The binder covers a patch of the Polymerase nucleotidyl transferase domain-containing protein from Pseudomonadota where strands and loops, carrying both hydrophobic and acidic side chains, lie beside a largely charged helix. The binder is a nanobody (VHH). All structures and binding effects described here are inferred by computation, not observed in experiments.

Target sequence: MVRRIKTAELELRRRGVAHLSVFGSVAKGLERQDSDVDIAVDIEPGRSFSVIRMEDTRLMLEDVLGRPVDLGETSTLRPHIRESFEQDRVQVF

Starting nanobody: QLQLVESGGGLVQAGGSMRLSCAASRNIANYYMGWHRQAPGKQRELVAKIVYDRTSYADSVKGRFTISRDNTKNTVYLQMNSLKVEDTAVYYCAAKEAPFGPRYWGQGTQVTVSS

This is the structural model for those sequences.
Amino acid sequence: MVRRIKTAELELRRRGVAHLSVFGSVAKGLERQDSDVDIAVDIEPGRSFSVIRMEDTRLMLEDVLGRPVDLGETSTLRPHIRESFEQDRVQVF
Amino acid sequence: QLQLVESGGGLVQAGGSMRLSCAASRNIANYYMGWHRQAPGKQRELVAKIVYDRTSYADSVKGRFTISRDNTKNTVYLQMNSLKVEDTAVYYCAAKEAPFGPRYWGQGTQVTVSS
């Protein structure tokens, strides 16, 4: 999982991703067959990430992982999601 | 909780058209909306998805089906043209609260295509 995402690091950085973390059930090794891979990203300072670019990036990560992906920006995590993120996160880059 | 109610299904002749509607109990502008279907003895499959202004379709329905939404009515549509017997299934509306939120399903509406 982490190794597969790392193969896409250069492309993710070209899109404006500064850091990427996996969290939730997959990061804990508790994932079910149909669980989404929860991924949070930090965007490079001074750049913005349109909702369309976010969706394109989510689809690219789904292709890389062969699994459903749920993707969002770390700075906008709602409180209960942030709590899970802080407990479980694994920074990939 | 988001509630989804499908309507518009029924019996239609092959080659015909039908429009399904999915009414949501609240604003859907920030949800990823989609239609899935499950034919007898088969797994549920994604048919169409709409995320903001981006749409995507299963290969089996490309060119025949169109997903759309009206955010002022909190409603998602599936226009189905050139229907085939193989399109017979229960059709489900789905919504994903993104990012990191739950997925919601309607109860489904039956579409039966007769030759």

Residues are numbered sequentially along each chain, without an antibody numbering scheme. In the starting model, the nanobody's CDR3 sets F100 among target F23, D38, I39, D70, L71, G72, L77 and I81. Nearby, binder K96 forms salt bridges with target D36 and D70, and binder E97 pairs with target R78. CDR2 meets the helix, with binder V51 against target E55, binder Y52 against target V51, and binder R54 paired with target D56. Each variant is built on the best design so far, called the parent, and compared with it.

The variant N30→S with R54→G is predicted to bind much more weakly than the starting design. In the parent, N30 in CDR1 has no stable contact, while R54 rests on target I52 and pairs with D56. The variant cannot be placed reliably on the target. Losing the arginine's salt bridge is a plausible cause, but the two mutations are not tested separately.

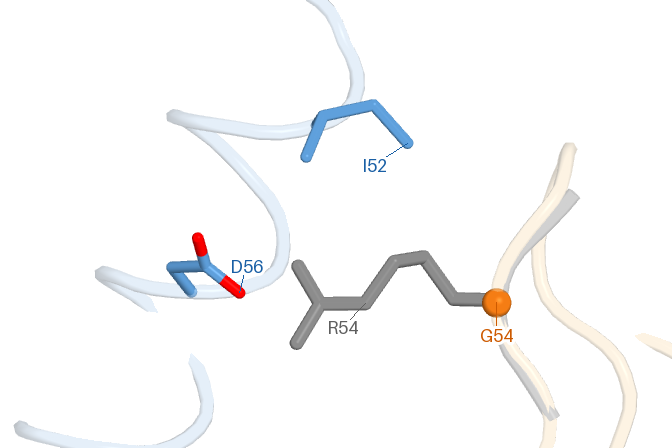
R54→G near target I52 and D56, with the variant laid onto the parent's pose, the old side chain in gray, the new one in orange and target residues in blue. Throughout, dashed lines are the polar contacts of just the one model drawn; only those that persist from model to model count as bonds in the text.

G101→S in CDR3 leaves predicted binding about the same. Glycine only grazes target D70 and R78, and serine grazes R78 alone. Salt bridges appear elsewhere, from binder K49 to target E62 and from binder R103 to target D36, but they bring no clear benefit and the parent stays.

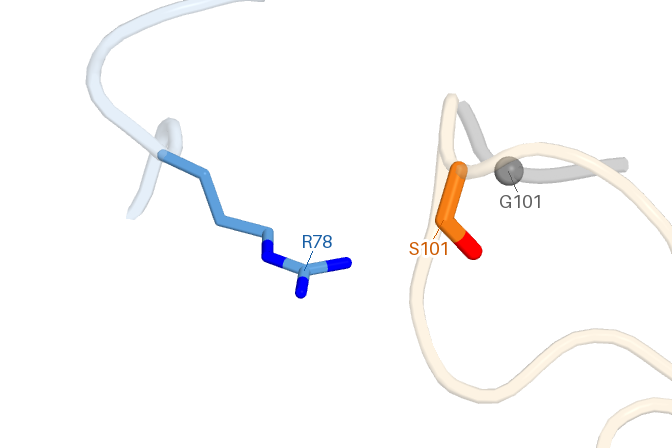
G101→S beside target R78.

With F100→Y, the nanobody is predicted to bind about as tightly as the parent. Tyrosine keeps most of the phenylalanine's neighbours, loses target L71, and adds hydrogen bonds to the backbone of target I39 and G72. Those bonds may only repay the cost of taking a hydroxyl out of water. Phenylalanine is retained.

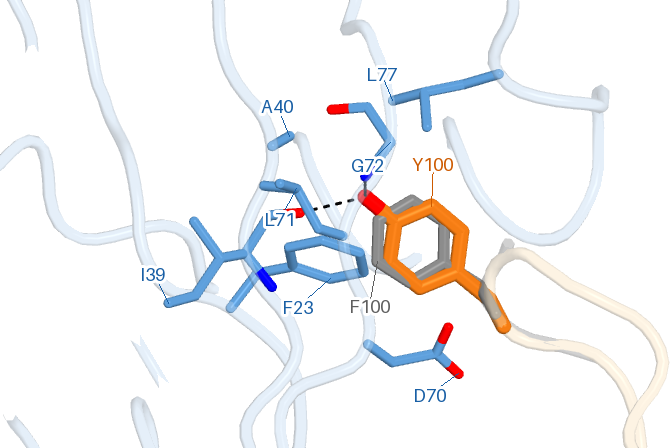
F100→Y among target F23, I39, A40, D70, L71, G72 and L77.

Together, V51→F and A98→L give a variant predicted to bind more tightly. Binder residue 51 lies against target E55 before and after, and a larger side chain could cover more of that glutamate's nonpolar stem. Alanine at 98 brushes target D70, while leucine brushes R58 as well. Binder K49 and R103 gain salt bridges to target E62 and D36, though the same bridges accompany G101→S without benefit. This comparison cannot apportion the credit, and both mutations pass into the new parent.

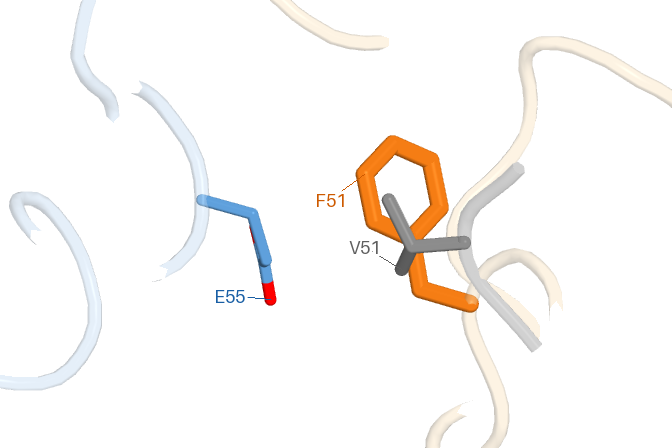
V51→F against target E55.

The K96→R variant is predicted to bind more weakly than this parent. Arginine forms salt bridges with target D36 and D70 just as lysine does, so the contacts do not explain the loss. Lysine's compact charged tip may fit between the aspartates better than a broad guanidinium group.

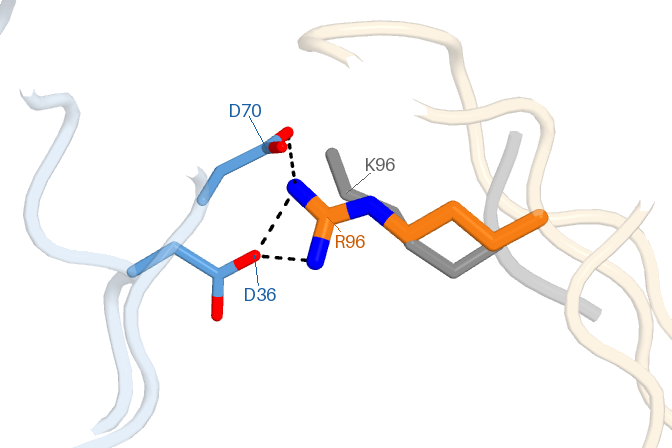
K96→R with target D36 and D70.

E97→Q makes no appreciable difference to predicted binding. In the current parent, E97 only skims target R78, and glutamine makes similarly light contact with R78 and D70. The negative charge therefore seems dispensable, despite its salt bridge in the starting model. The mutation is not kept.

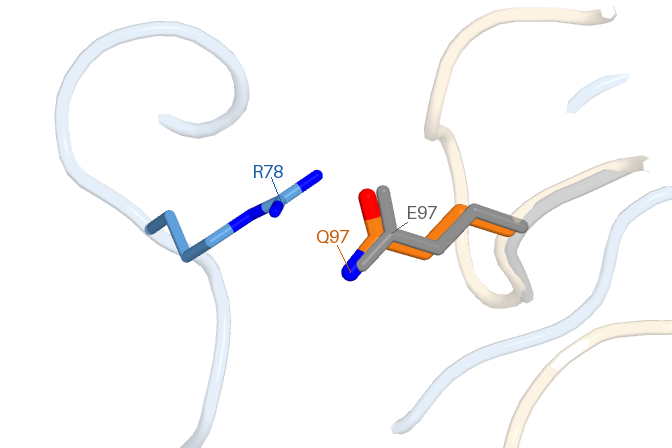
E97→Q near target R78.

Combining K96→N with E97→H yields a nanobody predicted to bind far more weakly. The parent's K96 bridges target D36 and D70 and its E97 lightly meets target R78, whereas the variant has no dependable binding pose. Asparagine is shorter than lysine and uncharged, which makes it the likelier cause, although the histidine may contribute.

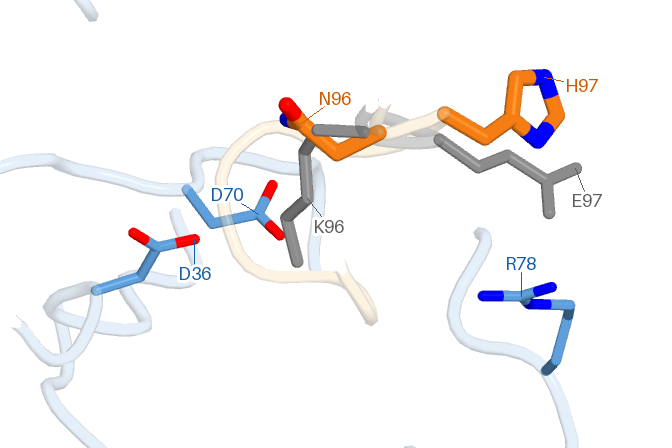
K96→N and E97→H laid onto the parent's pose, with target D36, D70 and R78.

After L98→G, predicted binding is essentially unchanged. Leucine's glancing contacts with target R58 and D70 disappear, and glycine makes no lasting contact of its own. Elsewhere, binder Y52 gains contact with target I52, while binder Y32 leaves target R58. The leucine side chain appears to add little, which points to position 51 as the source of the earlier gain. The parent keeps L98.

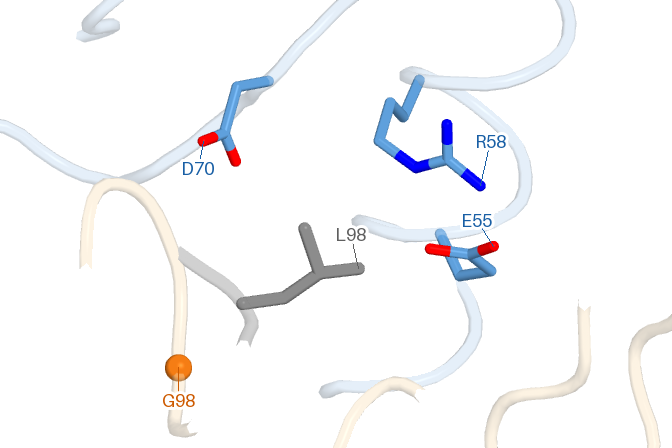
L98→G near target E55, R58 and D70.

A nanobody carrying K96→E is predicted to bind much more weakly. The salt bridges to target D36 and D70 vanish, and glutamate finds no steady partner, as expected for a negative charge facing aspartates. The disturbance spreads: binder Y32, K49 and F100 lose their contacts with target R58, E62 and I39, respectively.

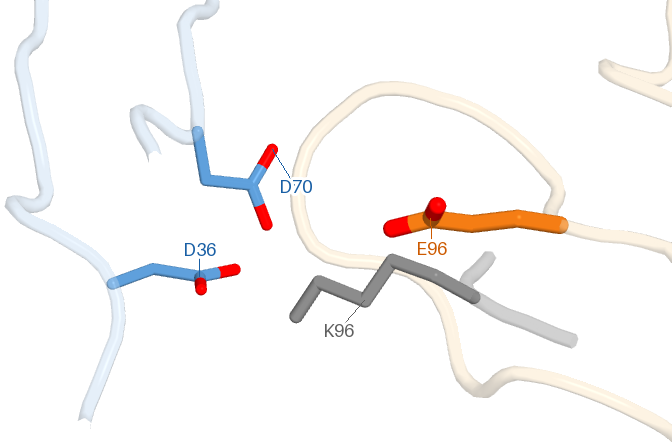
K96→E with target D36 and D70.

With F51→R and P99→W together, the design is predicted to bind far more weakly. In the parent, F51 leans on target E55, and P99 sits against target G72 with a backbone hydrogen bond to target R78. The variant settles into no trustworthy pose. Arginine might seem a natural partner for E55, but its effect cannot be separated from that of replacing a compact, loop-constraining proline with bulky tryptophan.

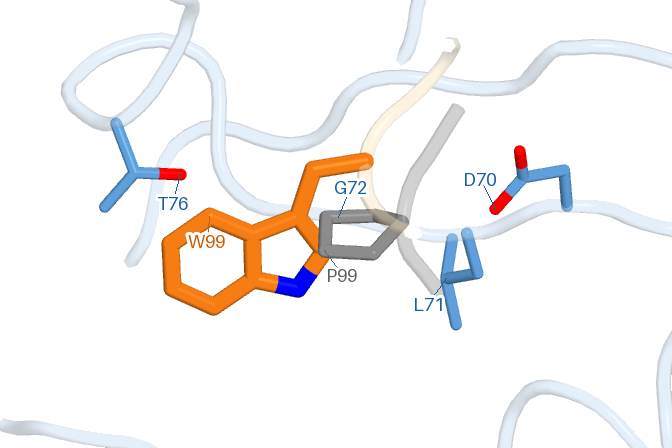
P99→W near target D70, L71, G72 and T76.

Pairing N30→I with K96→R produces a variant predicted to bind more weakly. Binder residue 30 has no stable contact in either form, and R96 retains the bridges to target D36 and D70, while binder K49 loses its bridge to target E62. The outcome resembles that of K96→R alone, suggesting that the isoleucine does little to offset it.

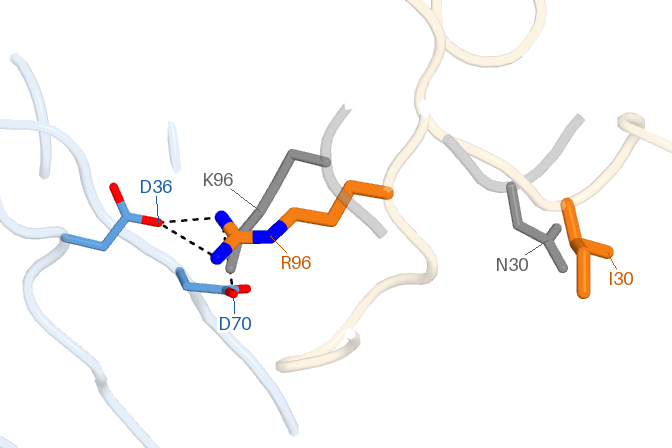
K96→R and N30→I, with target D36 and D70.

The F51→M variant is predicted to bind more tightly. Methionine lies against target E55 as phenylalanine does, but its neighbours engage more of the helix: binder Y52 now reaches target I52 and E55, and binder R54 reaches target L59. A flexible, unbranched side chain may offer more reach than valine while letting CDR2 settle closer than a rigid ring allows. This variant becomes the parent.

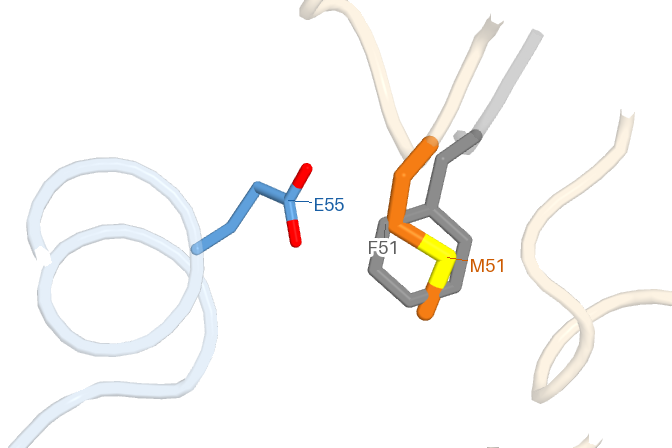
F51→M against target E55.

With G101→A, the design is predicted to bind more weakly. Glycine's faint contacts with target D70 and R78 shrink to a faint contact with R78, too small a change to explain the result. The loop may prefer glycine's backbone freedom, but serine is tolerated in the starting design, so any such preference depends on the replacement or on the parent.

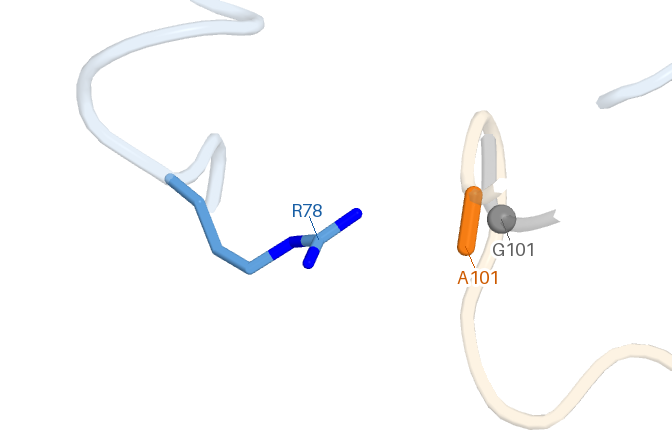
G101→A beside target R78.

K96→E, now made in the M51 parent, again gives a variant predicted to bind much more weakly. Lysine's bridges to target D36 and D70 are removed, and this time no reliable pose emerges. The added CDR2 contacts apparently cannot make up for charge repulsion at CDR3.

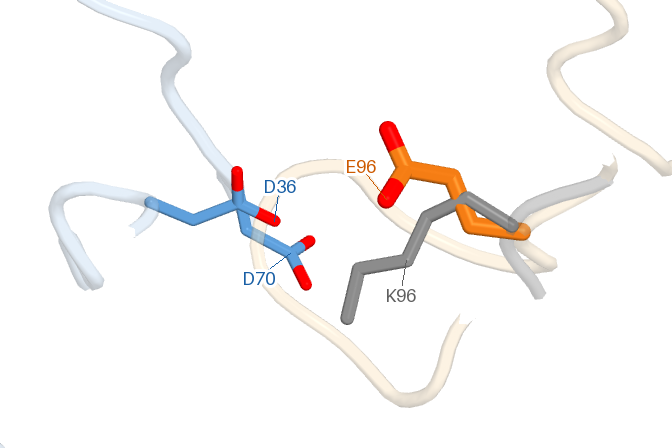
K96→E laid onto the parent's pose, beside target D36 and D70.

The F100→L variant is predicted to bind far more weakly. Leucine keeps most of the same neighbours and the backbone hydrogen bond to target D70, trading target I81 for A40. However, the whole nanobody shifts. Binder Y32 picks up target D36 and P68 and binder E97 pairs with target R78, while binder M51 leaves target E55 and binder Y52 leaves target V51 and I52. A flat aromatic ring may be what holds CDR3 in an orientation that also lets CDR2 lie along the helix.

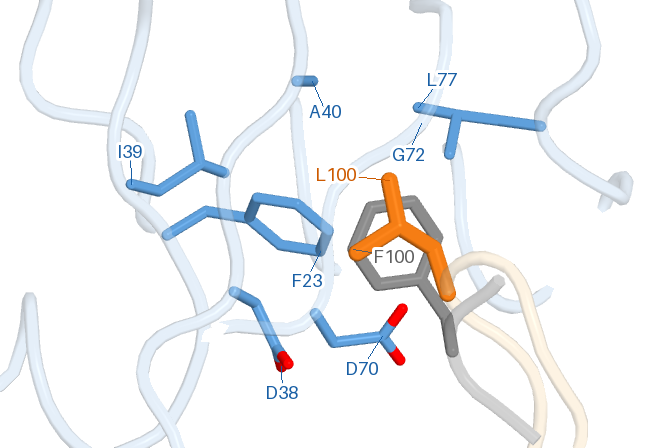
F100→L among target F23, D38, I39, A40, D70, G72 and L77.

L98→A restores the starting residue, and the result is predicted to bind more tightly than the parent. Leucine only brushes target E55, R58 and D70. Alanine has no steady contact, but binder Y32 gains a hydrogen bond to target D70. Removing a bulky nonpolar group from these charged surroundings may help, with alanine keeping the loop firmer than glycine, which is neutral in the F51 parent. The mutation is carried forward.

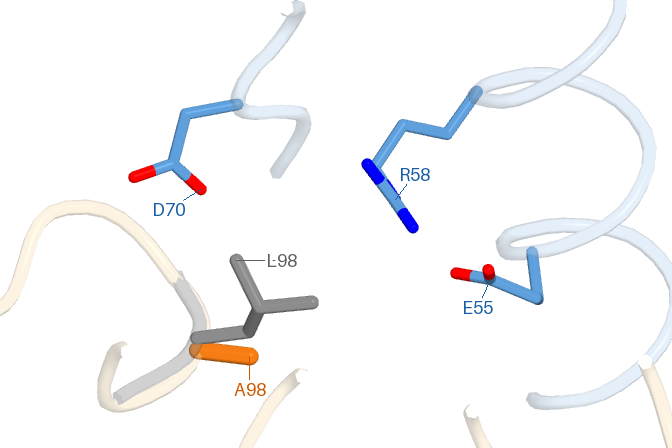
L98→A near target E55, R58 and D70.

With Y52→W, the nanobody is predicted to bind much more weakly. Tryptophan touches target V51, I52 and E55, as tyrosine does, yet binder Y32 loses its hydrogen bond to target D70 and binder R54 loses contact with target L59. The larger ring may alter how the nanobody sits, though these changes only partly account for so large a loss.

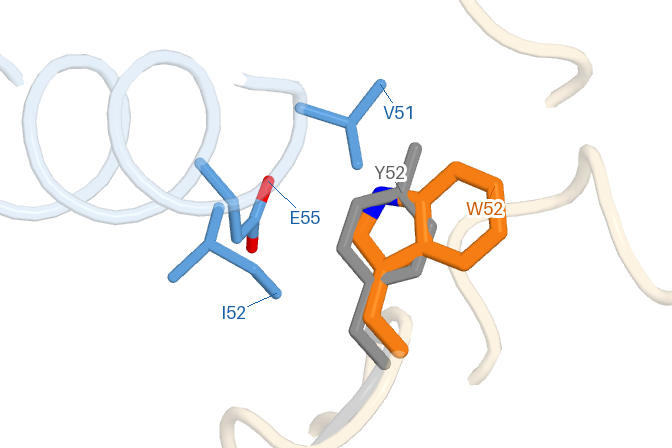
Y52→W against target V51, I52 and E55.

F100→K gives a variant predicted to bind far more weakly. Phenylalanine fills the pocket lined by target F23, I39, L71, L77 and I81, whereas the lysine variant has no convincing pose. Although target D38 and D70 border the site, their charges probably cannot compensate for losing the ring and placing an ammonium group among hydrophobic side chains.

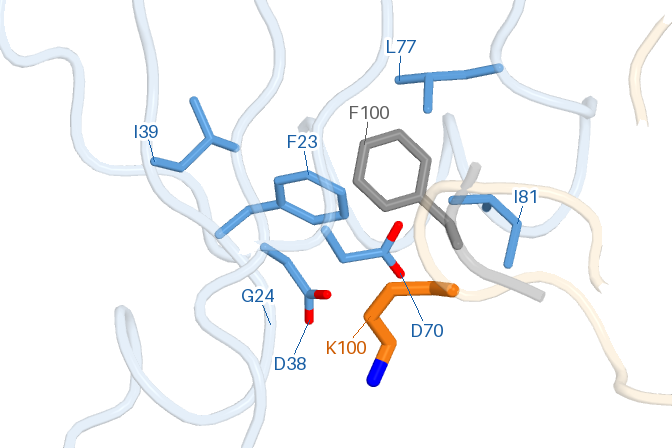
F100→K with target F23, G24, D38, I39, D70, L77 and I81.

The best design overall is the parent produced by L98→A. Because position 98 has returned to alanine, it differs from the start only by V51→M, yet it is predicted to bind much more tightly, with a confidently modelled interface.

Final nanobody: QLQLVESGGGLVQAGGSMRLSCAASRNIANYYMGWHRQAPGKQRELVAKIMYDRTSYADSVKGRFTISRDNTKNTVYLQMNSLKVEDTAVYYCAAKEAPFGPRYWGQGTQVTVSS

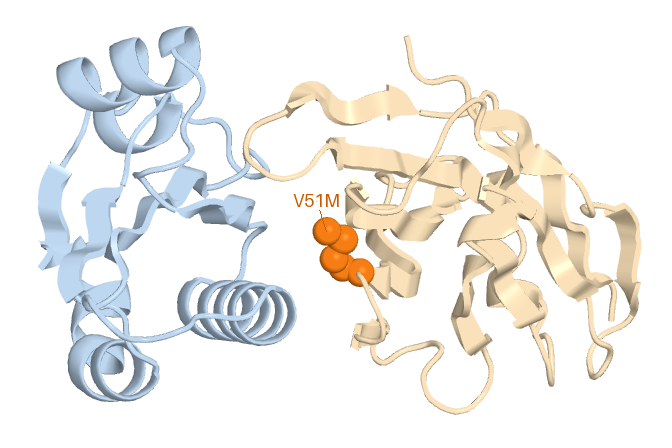
The whole final complex, with the target in pale blue, the binder in pale orange and the side chain changed by V51→M as orange spheres.

Against this target, the predictions favor a binder anchored through CDR3. Position 100 needs an aromatic ring, phenylalanine or tyrosine, in the pocket around target F23, I39 and L77. Position 96 needs a positive charge facing target D36 and D70, with lysine preferred to arginine. Along the helix, the predictions favor methionine at binder position 51 against target E55, and tyrosine at binder position 52. Binder R54 and P99 are prudent to keep, although each is changed only alongside another mutation. Binder Y32, K49 and R103 add polar contacts in the final model, but their importance is untested.

At the edges of the interface, the models favor alanine over leucine at binder position 98 and glycine over alanine at 101, while 97 accepts glutamate or glutamine. The changes they most clearly disfavor are a negative charge at 96, leucine or lysine at 100, and tryptophan at 52.